The target is an HTH crp-type domain-containing protein from Rhodocyclales.

Target sequence: MNTFPPPGMTMPSFSSQVSRASEIEAPGESRVAALLLARYNLRYLVRLYSAFDGDLLLPIVLGEVGLYNVGGFGFDENALAALRCYGDAFDRLPLRPCNAFSISSSTGIPRETVRRKVSHLIQNGWISRDAKGGLTITAKAAALCLQPFDDENLPDFIATADRVRTVMMRAAA

Starting minibinder: MKKKLTKDEKDDATDKAKSKMLLLKVLFVVAAQMLEVQYEVLGSITKEEFKKKLKKLEKSGSKDFNKTKKDYEKLIS

This is the structural model for those sequences.
């Protein structure tokens, strides 16, 4: 036990013990936990950088389109099942078309830049545009973004979270 | 020769340069954070090792970032 209570606070009441456990959330353990998270975030960022030709605006724009496309799903059981459905069933999802102005507004990316990124994503087959200009992610985008998430990022995220939890539990001990 | 790139191609190259500069900043921050944890929390390196590794990291990080920044400045000039 490594605590630094003020003088006279040895063997405190339950309320003080809870406060002290909170206060001995040791800076070192928090720094280790933050490093674990930062290393996970960096691995994901590098993965995106490599997957998008070194242009990180591309995955930002693609992600905003996808979030809008699925934003009409509530969180009822059917919607949650649809969100977990990758690959073959993706083309049947009732996706809401997204417009480029919404992307610019939500991200702060200038409209002309969004136009160029959307054009790039369409050319690569990651987004389709309908007759009204509505944007929808494709099954190709789902397979290239969501499948790696299942195979690498989700287990990596879970393992990272478990390590962070372990580190933070040691601080509480 | 310089007219080979269209405006869109220059703008895309600029976006890539900015992406690389951002990634280099994040790489540096994470590497520095790792050294700090190793020295200050884990005690797995000495103060002398920490100072030496941090100085080397700062020198190499500055070099890589400044080279990318120069490339970016050429694209927009």

All structures and binding effects here are computed, and would need experiments to confirm them.

## Step 1

Problem: Do the binder mutations K16N and S19I leave predicted binding better or worse than in the starting design?

Solution: Far worse, so the start remains the parent, the best design so far. Its K16 lies against target loop residues D53 to D55, while its S19 touches target Y49 and hydrogen-bonds to the L56 backbone. Isoleucine cannot make that side-chain bond, but the variant has no reliable pose, and either mutation could be responsible.

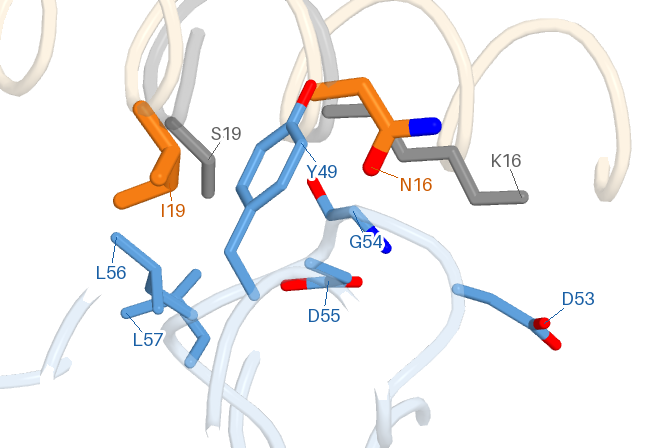
K16N and S19I on the parent's pose near target Y49 and D53 to L57, with old side chains gray, new ones orange and target residues blue. The close-ups each come from a single predicted structure, whose polar contacts are dashed; only those that persist from model to model count as bonds in the text.

## Step 2

Problem: Where does K69Y stand relative to the parent in predicted binding?

Solution: Ahead, and it becomes the parent. K69, on the binder's second helix, has no stable partner, whereas tyrosine rests against target P7. Aromatic rings pack well on proline, which may explain the gain. The binder also shifts, bringing its K25, F28 and V29 against target F14, S15 and V18, respectively.

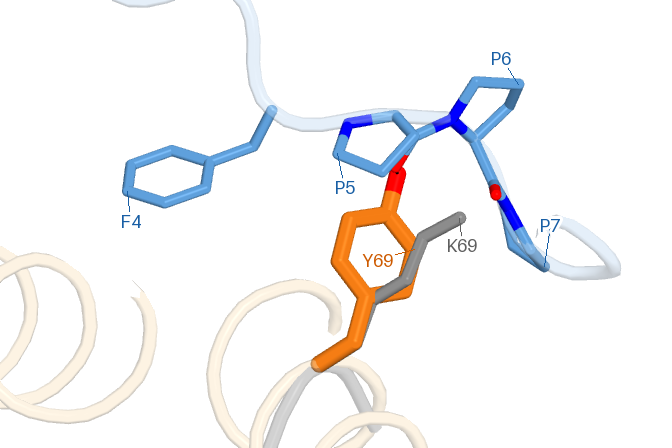
K69Y near target F4 to P7, with the old binder laid onto the new pose.

## Step 3

Problem: How does E58I change predicted affinity?

Solution: It probably leaves it unchanged, and the parent stays. This second-helix position loses its hydrogen bond to target S15. The pose shifts, and new contacts with target F4 and P6 may offset the losses.

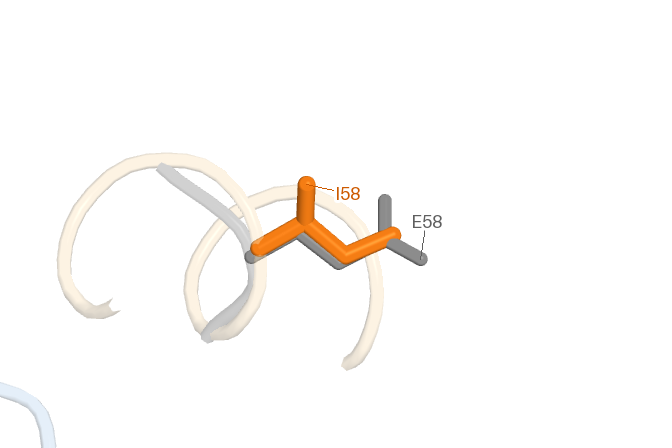
E58I, with the old binder laid onto the new pose and no target residue near enough to draw.

## Step 4

Problem: Is modelled binding gained or reduced with S19N and E40R?

Solution: Greatly reduced, so neither is kept. In the parent's first helix, S19 bonds to the target L56 backbone and E40 pairs with target R31. Asparagine might crowd the first site and arginine be repelled at the second, but no dependable pose emerges to check either idea.

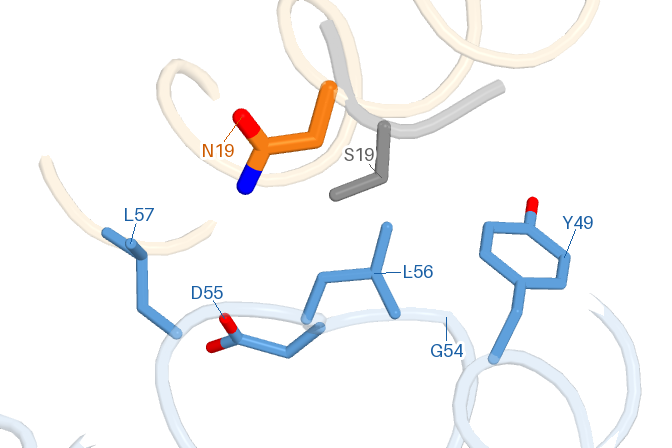
S19N beside target Y49 and G54 to L57.

## Step 5

Problem: Is the binder expected to bind better or worse with M34E and N66E?

Solution: Better, and both join K69Y in the parent. First-helix E34 keeps methionine's contact with target L35 and adds a salt bridge to R39. Second-helix position 66 goes from grazing target M9 and T10 to resting on G8. Other contacts rearrange too, and neither mutation can be credited alone.

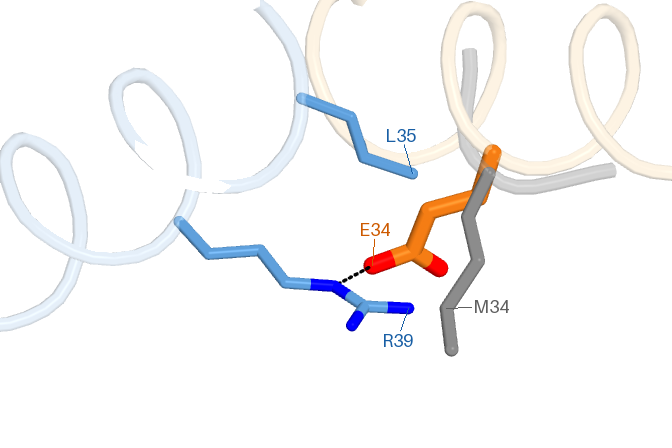
M34E beside target L35 and R39.

## Step 6

Problem: Where do M21I and E34K place predicted binding relative to the parent?

Solution: Level, so the parent stays. Binder I21 still meets target F4, and binder K34 still meets target L35, although it now faces the like charge of R39. The salt bridge therefore seems dispensable.

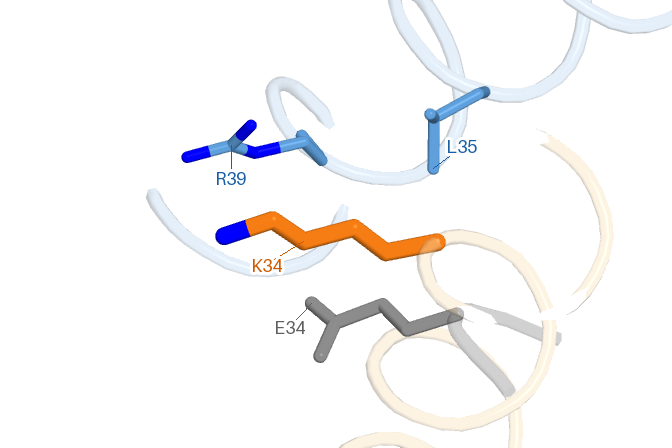
E34K beside target L35 and R39.

## Step 7

Problem: How do V26A and Y69L affect computed affinity?

Solution: Probably very little, and neither is kept. The smaller A26 only brushes target L45, and L69 gives up tyrosine's contacts with target F4, P5 and P7. The contacts do not explain this tolerance, given the earlier gain from K69Y.

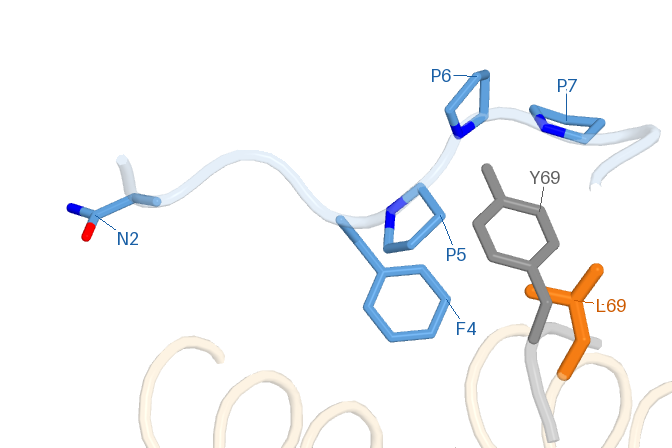
Y69L near target N2 and F4 to P7.

## Step 8

Problem: Is predicted binding gained or reduced with E36R?

Solution: Neither, and the parent stands. First-helix E36 touches target F14 and forms a salt bridge with R31, whereas arginine only skims target S22 and R31. Binder E40 also pairs with that target arginine, perhaps making E36 redundant.

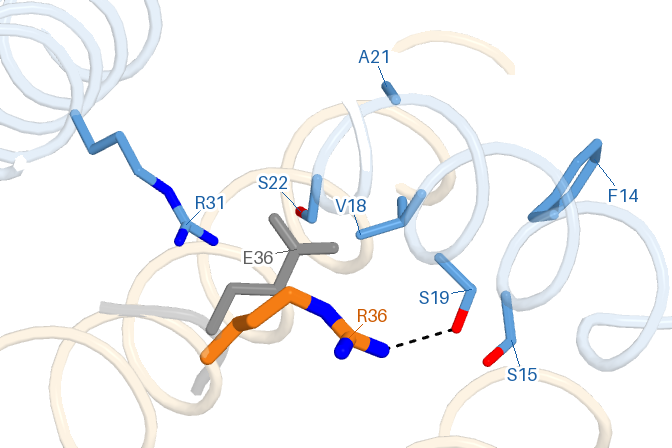
E36R near target F14, V18, S22 and R31.

## Step 9

Problem: Do L27I and F28L make modelled binding better or worse?

Solution: It looks about equal, so the parent stays. Binder I27 retains target L42, and binder L28 retains target F14 while losing M11. Both side chains remain hydrophobic, which plausibly suffices against these nonpolar partners.

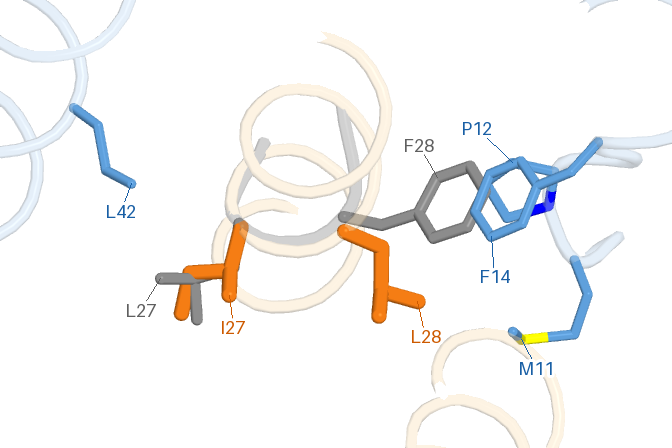
L27I and F28L among target M11, P12, F14 and L42.

## Step 10

Problem: Where does the variant with L24A and E34S stand in predicted binding?

Solution: Far behind the parent, and it is dropped. Binder position 24 loses a glancing contact with target M11, and S34 replaces the salt bridge to target R39 with a hydrogen bond. The pose shifts, taking binder A17, K18 and M21 off target F4. Since position 34 tolerates lysine, lost leucine bulk is a plausible cause, though L24A is not tested alone.

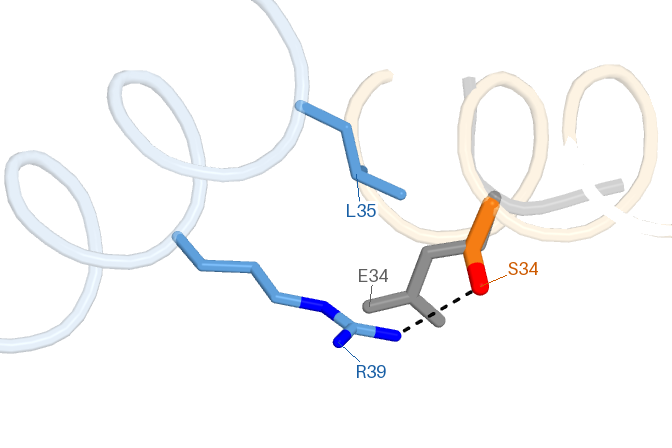
E34S beside target L35 and R39.

## Step 11

Problem: How do K16L and F65L change expected affinity?

Solution: They probably leave it as it is, and neither is kept. Binder L16 loses lysine's salt bridge to target D53 but stays against the loop at G54 and D55. Binder L65 lets go of target M9 and M11, apparently at little cost.

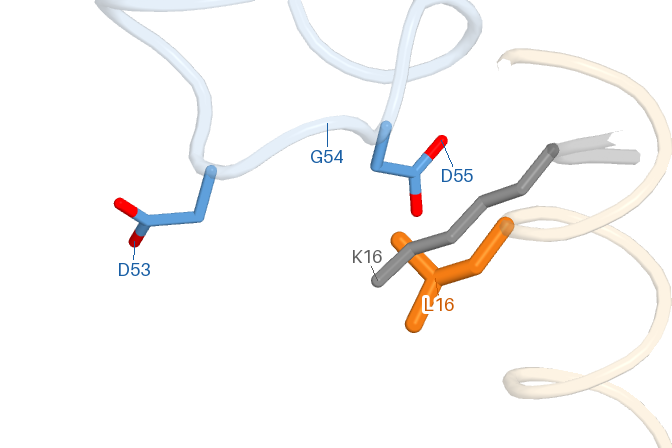
K16L beside target D53, G54 and D55.

## Step 12

Problem: Is computed binding gained or reduced with D8Q and K16Y?

Solution: Sharply reduced, so the parent stays. Binder Q8 has a weaker contact with target R116, and Y16 keeps target D55 but loses D53. The pose shifts, separating binder D12 from target H120. As leucine is tolerated at 16, tyrosine's bulk or the loss of D8 seems a likelier cause than the missing salt bridge.

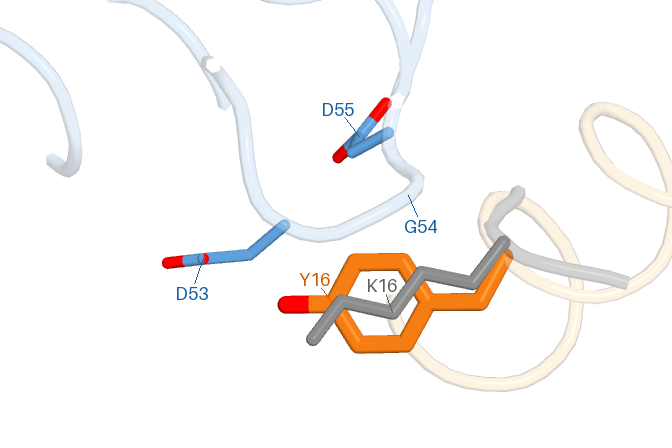
K16Y beside target D53, G54 and D55.

## Step 13

Problem: Do D12E and F65E leave predicted binding better or worse?

Solution: Neither, and the parent is retained. Binder E12 loses target H120 and nears the negative D55, yet keeps salt bridges to target R116 and K117, which may be what matters. Binder position 65 again leaves the target methionines without evident penalty.

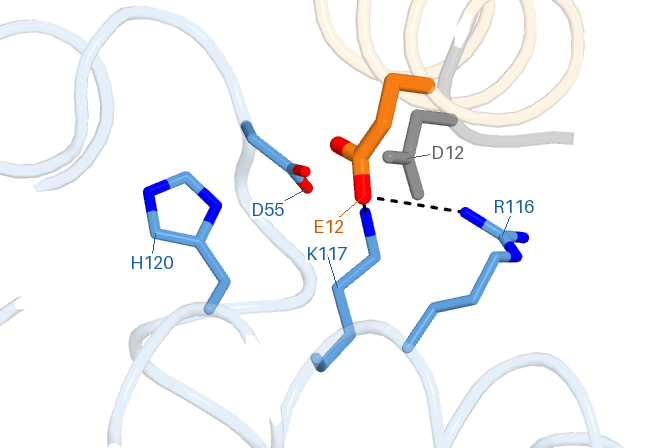
D12E among target D55, R116, K117 and H120.

## Step 14

Problem: Where do L22I and G61L put modelled binding against the parent?

Solution: Level, and neither is carried forward. Binder L22 and G61 only graze target L56 and M11, respectively, and their replacements find no steady partner. Although the pose shifts, both positions appear peripheral.

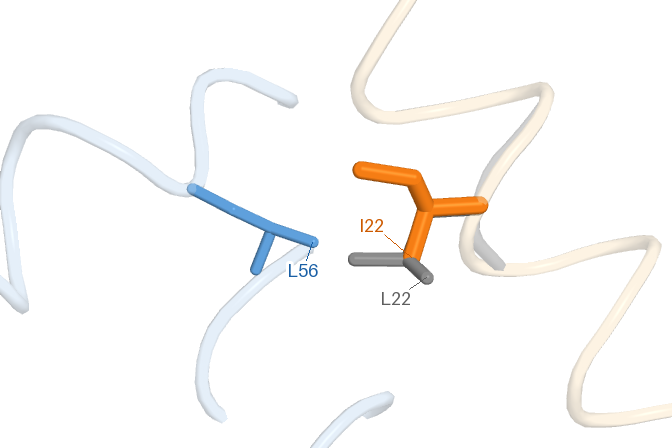
L22I near target L56.

## Step 15

Problem: What does G61F do to predicted affinity?

Solution: Probably nothing, so the parent stays. The ring makes no lasting target contact, and a shift costs binder F28, A32 and F65 contacts with target M11 or F14. That patch seems forgiving.

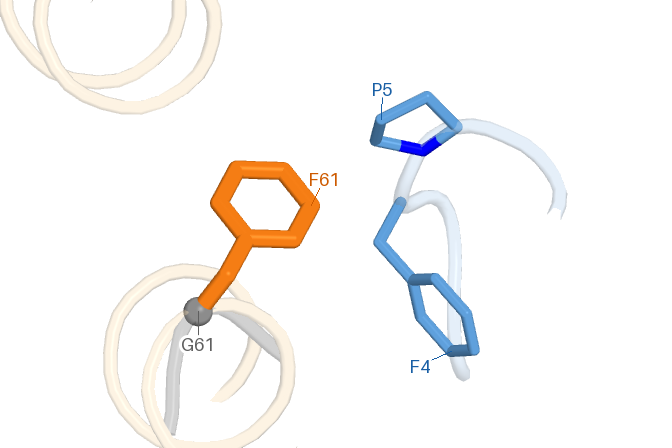
G61F near target F4 and P5, with the old binder laid onto the new pose.

## Step 16

Problem: Is binding expected to rise or fall with D11G and E40R?

Solution: Neither, and the parent stands. Binder G11 trades packing against target R116 for a backbone hydrogen bond. Binder R40 loses the salt bridge to target R31 but bonds to the target S22 backbone. Tolerance of E40R here points to S19N as the trouble in step 4, although the parents differ.

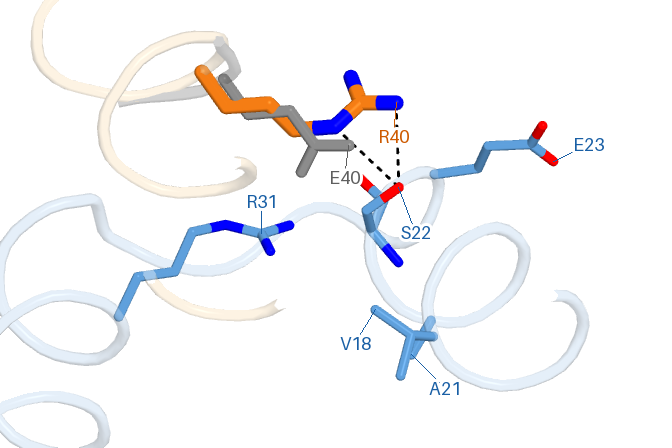
E40R near target V18, S22, E23 and R31.

## Step 17

Problem: Is predicted binding better or worse with E40K and F50Y?

Solution: About equal, so neither is kept. Binder K40 loses target R31 and only brushes S22, while second-helix Y50 loses phenylalanine's contact with target V18. Neither interaction appears essential.

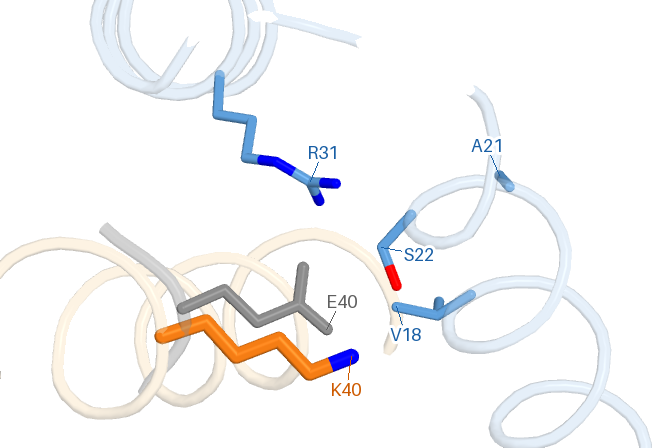
E40K near target V18, A21, S22 and R31.

## What the target wants

The best design comes from step 5. It carries M34E, N66E and K69Y, and is predicted to bind far better than the start.

Final sequence: MKKKLTKDEKDDATDKAKSKMLLLKVLFVVAAQELEVQYEVLGSITKEEFKKKLKKLEKSGSKDFEKTYKDYEKLIS

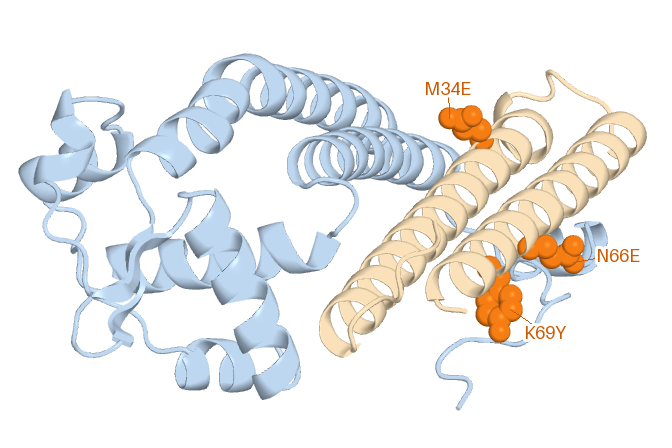
The final complex, with the target pale blue, the binder pale orange and the side chains changed by M34E, N66E and K69Y as orange spheres.

The predictions favor a long first helix whose chemistry follows the target surface. Acidic binder residues at 12 and 15 meet target R116 and K117, while hydrophobic L23, L27, V30 and V37 cover target Y49, L45, L42 and L35, though most of these binder positions go untested. Binder S19 offers a small hydrogen-bonding side chain to the target L56 backbone.

The predicted gains come from tyrosine at binder position 69, against the target's proline-rich N-terminal stretch, and from glutamates introduced together at 34 and 66. Even so, variants with leucine at 69 or reversed charges at 34, 36 or 40 can hold level.

The predictions argue against enlarging binder S19, pairing L24A with E34S, and pairing D8Q with K16Y. Each warning rests on double mutants, and each goes with a shifted or unreliable pose.